The target was a protein from Thermoprotei annotated as containing a D-isomer specific 2-hydroxyacid dehydrogenase catalytic domain; the sequence used may be only one domain of it. The site considered here spanned helical surface, a beta strand and nearby loops.

Target sequence: MIRVLITDKVHQSLIEVLEKNGFRVDYKPGIEASKLMKIIGEYDAIVVRSRTKVTREIIEAAKKLKLIARAGIGLDNIDLVAAR

The binder was a 125-residue nanobody, numbered sequentially along its chain rather than by an antibody scheme.

Starting sequence: QVQLVESGGGSVQAGGSLRLSCVASGDTGYIRRMGWFRQAPGKEREGVAALRTKDGRTYYADSVKGRFTVSLDNAKNTVYLQMNSLKPEDTALYYCAAVNSTGDVTIRVDDFDYWGQGTQVTVSA

Folding the sequences together gives this model.
């Protein structure tokens, strides 16, 4: 099952859409960087807004991360960046 | 942020019944799973029962299956634990827990993010 981590506040509709498409969604708005480092290795995708910085250290800890998405304000636009 | 407040604990003789309640407040619309955990003196916290809020699917520890029932009243943001046929070994501090994560219903402590302060259940022989 594809696991998605959401680290910033988003509207429930984004979570519901992801759930309808069969993703496991872990919603942890405001998660601290130190905790993010500890858990990011469990996720296939991360959804962030401006608060969460996806640093080189986080990417290195994210052993199976395949997708980084940025949710837009107001219109729920998502910018996609494939993780290497 | 989610706050959880338990109530309904007390003392009862073996074979008796109690019903625990847990009221959730705050950002409750994001909660996907809720559960009950317990900790007896000198022991680690262990899972008792949990449910998924979307469809009410439940999971129980083997030690309580058939005796305890977890249920949810969405209108009141309240999860209940009906405890029947109580035994002295059920004596513990009972905690309510919640998490914003989709997935299978589990009773693993590490899968839950929000916790209440606990309510004491004491079962005398």

All structures and binding changes were computed predictions, not measurements. The starting design, which had no reliable pose on the target, served as the first running best.

## Candidate 1

The variant with glycine 29 to arginine in the binder's CDR1 loop and asparagine 100 to glutamine in CDR3 was predicted to bind less strongly than the running best. Neither design docked convincingly, so contacts could not explain the difference.

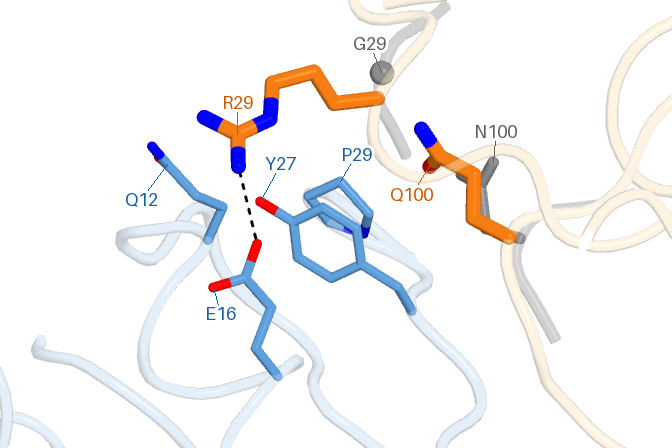
Glycine 29 to arginine and asparagine 100 to glutamine near target Gln12, Glu16, Tyr27 and Pro29, with old side chains gray, new ones orange and target residues blue. Each close-up shows one of several predicted models, with close polar atoms joined by dashes; only those that persist from model to model count as bonds in the text.

## Candidate 2

When arginine 32 to lysine in CDR1 and threonine 102 to serine in CDR3 were introduced, the modelled complex was weaker. Both substitutions were conservative, and again there was no trustworthy pose to interpret.

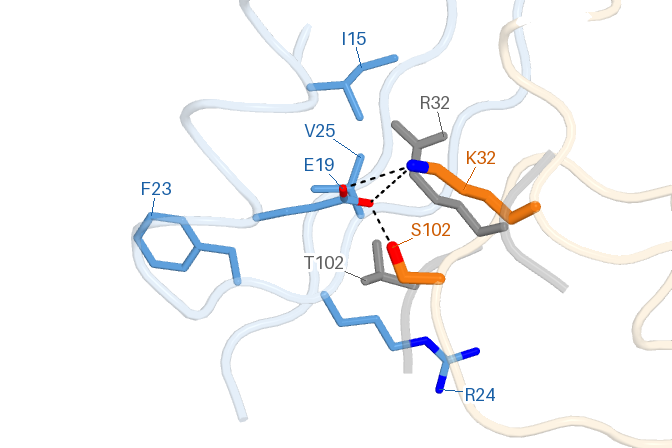
Arginine 32 to lysine and threonine 102 to serine, with target Ile15, Glu19, Arg24 and Val25.

## Candidate 3

Owing to asparagine 100 to phenylalanine and threonine 102 to serine, the predicted complex strengthened. A defined pose emerged, with Phe100 against target Tyr27. Ser102 hydrogen-bonded through its backbone to target Arg24 and Val25, and through its side chain to the Val25 backbone. This suggested that CDR3 lay along the target strand, supported by aromatic packing. The pair became the running best, though neither substitution could be credited alone.

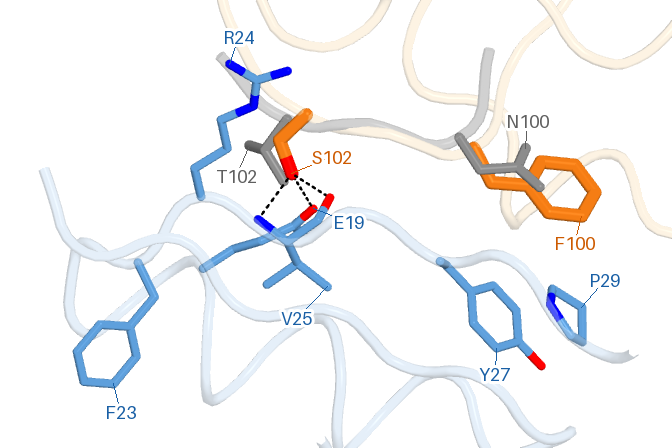
Asparagine 100 to phenylalanine and threonine 102 to serine, with target Arg24, Val25 and Tyr27.

## Candidate 4

The predicted outcome of glycine 29 to glutamate and aspartate 113 to glutamine was a loss of target engagement. Gly29 had only grazed target Gln12, but Asp113 in CDR3 had formed salt bridges with target Lys28 and Lys35. The pose became uncertain, plausibly because neutral glutamine could not replace that attraction, although Glu29 may have contributed.

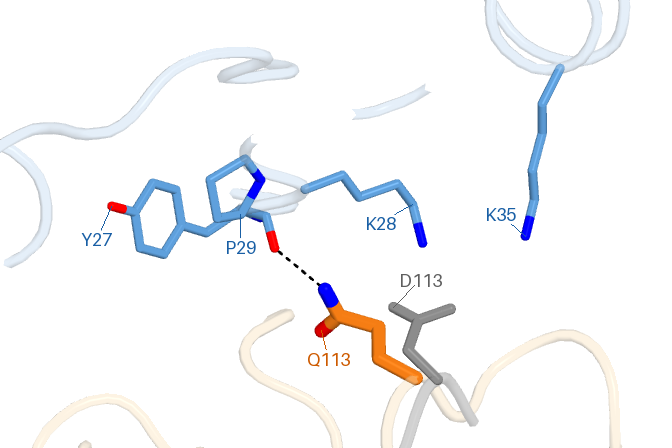
Aspartate 113 to glutamine, with target Lys28 and Lys35.

## Candidate 5

For arginine 32 to isoleucine, the call was that predicted binding was sharply down. Arg32 had rested against target Glu19 and formed a salt bridge with it. Isoleucine offered neither the charge nor the reach, which probably explained why this substitution alone left no dependable pose.

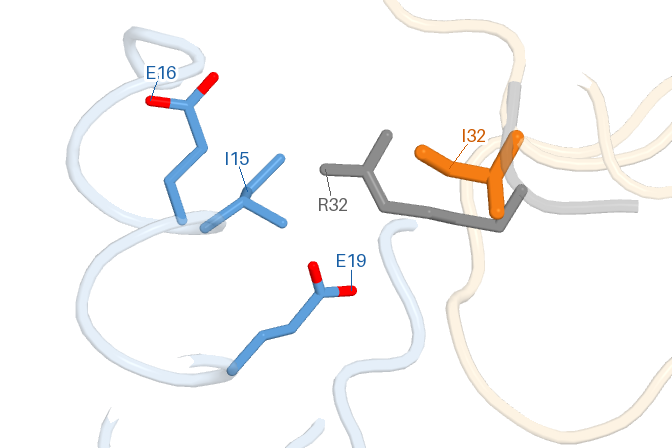
Arginine 32 to isoleucine, with target Ile15, Glu16 and Glu19.

## Candidate 6

The variant with glycine 29 to phenylalanine and arginine 32 to lysine was expected to bind less strongly than the running best. It did not dock reliably despite keeping a positive charge for target Glu19. Lysine may have been a poor stand-in for arginine's broad guanidinium group, or the new ring may have crowded the area around target Gln12.

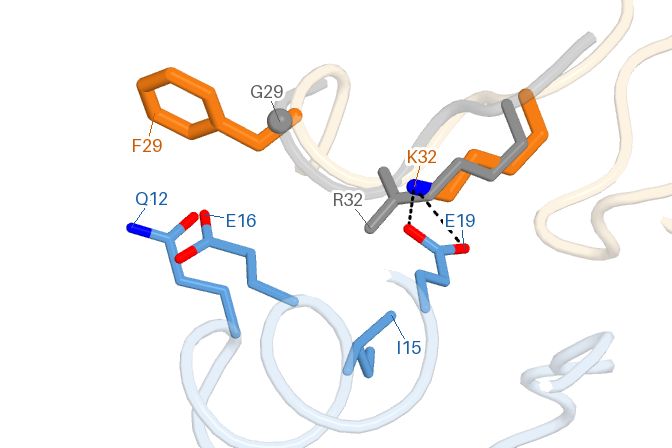
Glycine 29 to phenylalanine and arginine 32 to lysine, with target Gln12, Glu16 and Glu19.

## Candidate 7

When phenylalanine 100 to glycine and aspartate 113 to glutamate were introduced, the modelled complex was much weaker. Glycine removed the ring that met target Tyr27, while glutamate lengthened the acid serving target Lys28 and Lys35. Either could have cost the design its defined pose.

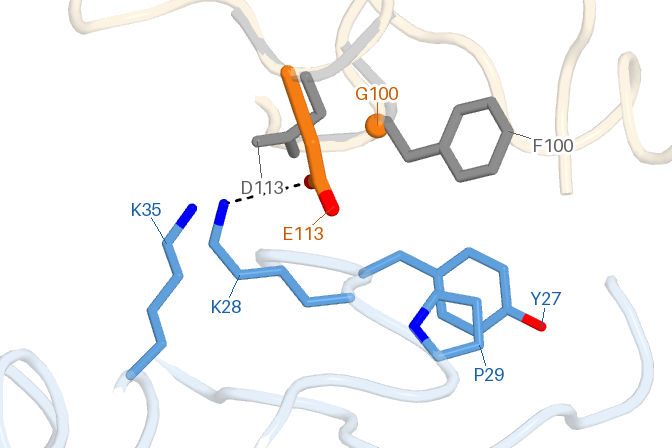
Phenylalanine 100 to glycine and aspartate 113 to glutamate, with target Tyr27, Lys28 and Lys35.

## Candidate 8

Owing to serine 102 to arginine and aspartate 113 to glycine, the predicted complex weakened greatly, and no credible pose remained. A small hydrogen-bonding residue had given way to a long cation beside target Arg24, and the acid that paired with the target lysines was gone. Both were plausible causes.

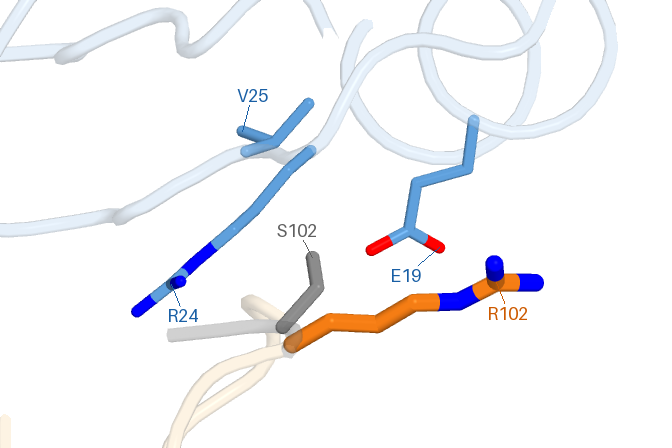
Serine 102 to arginine, with target Glu19, Arg24 and Val25.

## Candidate 9

The predicted outcome of serine 102 to asparagine and aspartate 104 to proline, both in CDR3, was a large improvement. Serine's side chain had bonded to target Val25; asparagine's reached the backbone of both Phe23 and Val25 and lay against target Glu19, although serine's backbone bonds were not retained. Asp104 had made no lasting contact, whereas Pro104 leaned on target Arg24 and may have stiffened the loop. Both substitutions entered the running best.

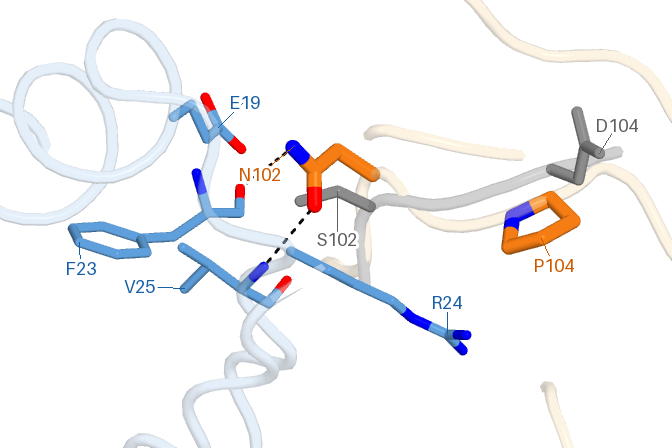
Serine 102 to asparagine and aspartate 104 to proline, with target Glu19, Phe23, Arg24 and Val25.

## Candidate 10

For glycine 29 to tyrosine and asparagine 102 to aspartate, computed binding was far down. Tyr29 gained packing against target Gln12 and Glu16 and a hydrogen bond to Glu16, while Phe100 picked up target Pro29. Asp102, however, replaced asparagine's contacts with only a backbone bond to target Arg24. Binder Tyr30 also lost its bond to the target Val10 backbone, and Arg32 its packing on target Glu19.

Aspartate lacked the amide's hydrogen-bond donor and brought negative charge near Glu19, a likely penalty, though tyrosine may also have shifted CDR1. New contacts did not guarantee a better interface.

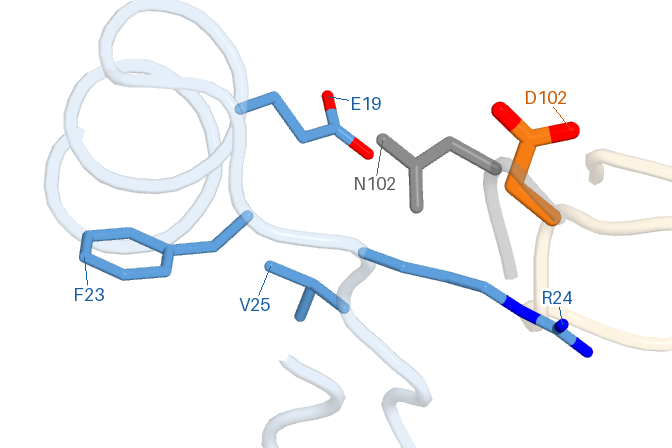
Asparagine 102 to aspartate, with target Glu19, Phe23, Arg24 and Val25.

## Candidate 11

The asparagine 102 to tryptophan variant was predicted to bind far less strongly than the running best. It could not be placed with confidence. The bulky indole probably did not fit where the amide had sat between target Glu19 and the backbone of Phe23 and Val25.

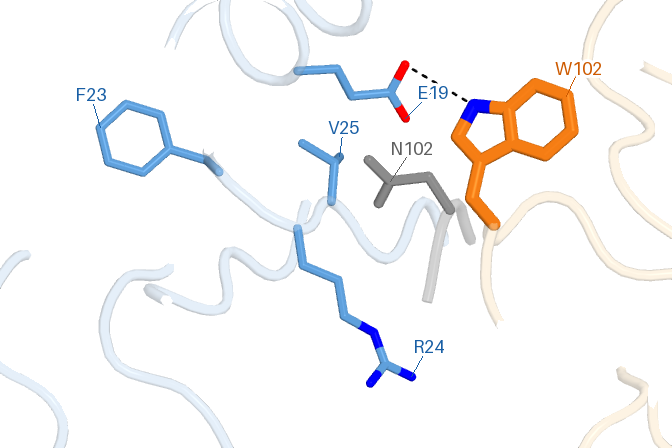
Asparagine 102 to tryptophan, with target Glu19, Phe23 and Val25.

## Candidate 12

When serine 101 to phenylalanine and tyrosine 114 to phenylalanine were introduced in CDR3, the modelled complex was much weaker and its pose unresolved. Ser101 had touched and hydrogen-bonded to target Asp26, while Tyr114 had merely brushed target Pro29. Replacing the hydroxyl at 101 with a large nonpolar ring seemed the likelier cause, but was not tested alone.

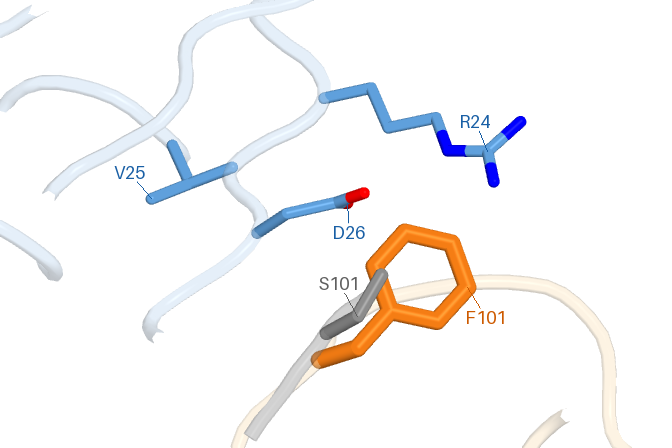
Serine 101 to phenylalanine, with target Arg24, Val25 and Asp26.

## Candidate 13

Owing to phenylalanine 100 to isoleucine, the predicted complex weakened markedly and lost its clear pose. Phe100 had both packed against target Tyr27 and paired with it backbone to backbone. Hydrophobicity alone was evidently insufficient; isoleucine's branching next to the backbone may have suited this spot less than a flat side chain did.

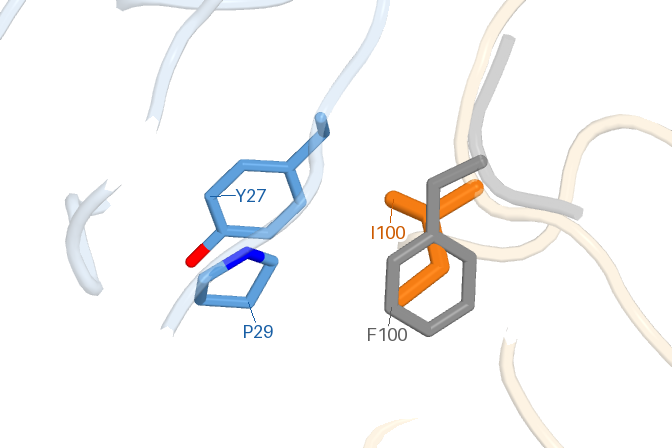
Phenylalanine 100 to isoleucine, with target Tyr27 and Pro29.

## Candidate 14

The predicted outcome of phenylalanine 100 to asparagine and asparagine 102 to serine was a loss, though the pose survived. Asn100 kept the packing and backbone pairing with target Tyr27 and added a side-chain bond to its backbone. Ser102 recovered its earlier bonds to target Arg24 and Val25 but gave up Glu19 and Phe23. A smaller packing surface at 100, shorter reach at 102, or both could have accounted for the decline.

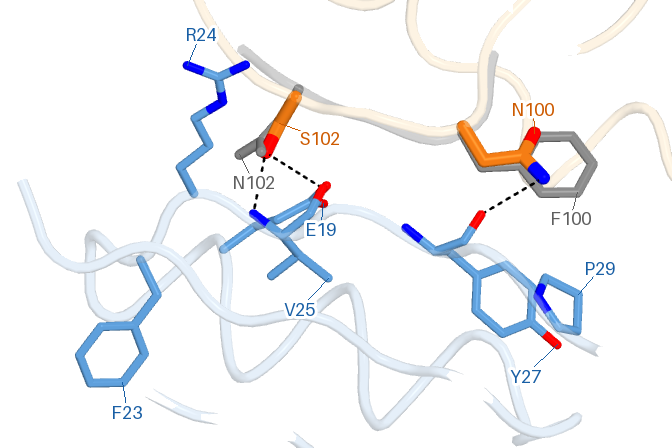
Phenylalanine 100 to asparagine and asparagine 102 to serine, with target Glu19, Phe23, Val25 and Tyr27.

## Candidate 15

For glycine 29 to tyrosine and asparagine 102 to histidine, expected binding was steeply down, with no settled pose. Tyr29 had been compatible with a pose in candidate 10, so suspicion fell on histidine. Its ring may have been unable to reproduce the amide's bonds to the target Phe23 and Val25 backbone.

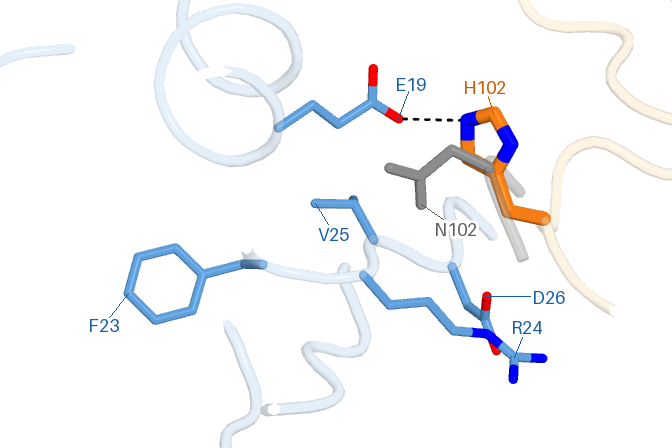
Asparagine 102 to histidine, with target Glu19, Phe23 and Val25.

## Candidate 16

The variant with arginine 33 to glutamine in CDR1 was predicted to bind more strongly than the running best. Arg33 had sat near the like charge of target Arg24. Gln33 made no persistent target contact, yet Asn102 gained packing on Arg24 and a backbone pairing with target Val25. Relieving the repulsion probably let CDR3 settle against the strand. The substitution was carried forward.

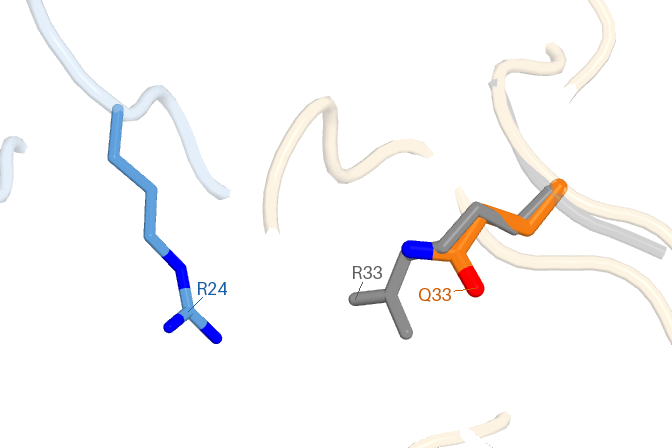
Arginine 33 to glutamine, with target Arg24.

## Candidate 17

When asparagine 102 to threonine was introduced, the modelled complex was weaker. Thr102 still touched target Glu19 and kept the bonds to Val25, but lost the Phe23 bond and Arg24 packing. Binder Ser101 also stopped packing on target Asp26. The shorter hydroxyl side chain apparently did only part of the amide's job.

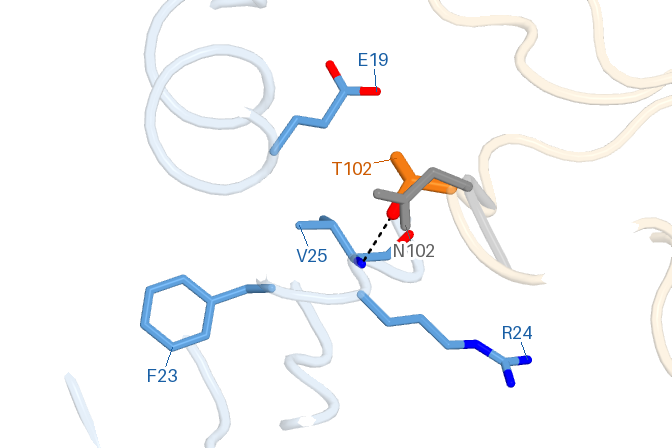
Asparagine 102 to threonine, with target Glu19, Phe23, Arg24 and Val25.

## Candidate 18

Owing to serine 101 to threonine and proline 104 to arginine, the predicted complex weakened substantially. Thr101 preserved the contacts with target Asp26 and added packing on target Arg24, but Arg104 made no stable contact where proline had rested on Arg24. Phe100 and Asn102 lost their backbone pairings with target Tyr27 and Val25, and Asn102 its Arg24 packing. Renewed repulsion or a looser loop may have disturbed the strand, though threonine's extra methyl could also have done so.

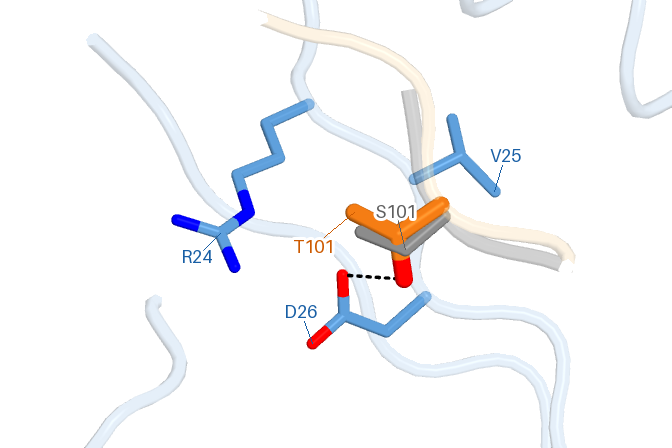
Serine 101 to threonine, with target Arg24, Val25 and Asp26.

## The final design

Candidate 16 was the overall best, with a confidently modelled interface and predicted binding far stronger than the start. It carried arginine 33 to glutamine, asparagine 100 to phenylalanine, threonine 102 to asparagine and aspartate 104 to proline.

Final sequence: QVQLVESGGGSVQAGGSLRLSCVASGDTGYIRQMGWFRQAPGKEREGVAALRTKDGRTYYADSVKGRFTVSLDNAKNTVYLQMNSLKPEDTALYYCAAVFSNGPVTIRVDDFDYWGQGTQVTVSA

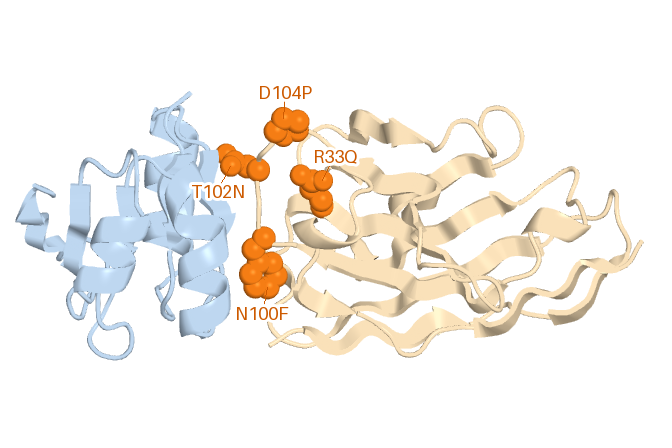
The whole final complex, with the target pale blue, the binder pale orange and side chains that differ from the start as orange spheres.

## What the predictions favored

The predictions favored a CDR3 that paired its backbone with the target strand at Val25 and Tyr27. Along the binder, this meant an aromatic ring at 100 against target Tyr27, a small hydroxyl at 101 for target Asp26, and a compact neutral amide at 102 for the target Phe23 and Val25 backbone. Proline at 104 packed on target Arg24, although its benefit was never isolated.

Around the strand, binder Arg32 paired with target Glu19, and binder Asp113 with target Lys28 and Lys35. Binder Tyr30, never varied, bonded to the target Val10 backbone and packed on Gln12, Ile15 and Tyr27.

The clearest things to avoid were positive charge at 33 near target Arg24, isoleucine at 32 or 100, and a bulky ring at 102. Designs that replaced Gly29 or Asp113, or placed a charge at 102, also had weaker predicted binding, but always alongside another substitution.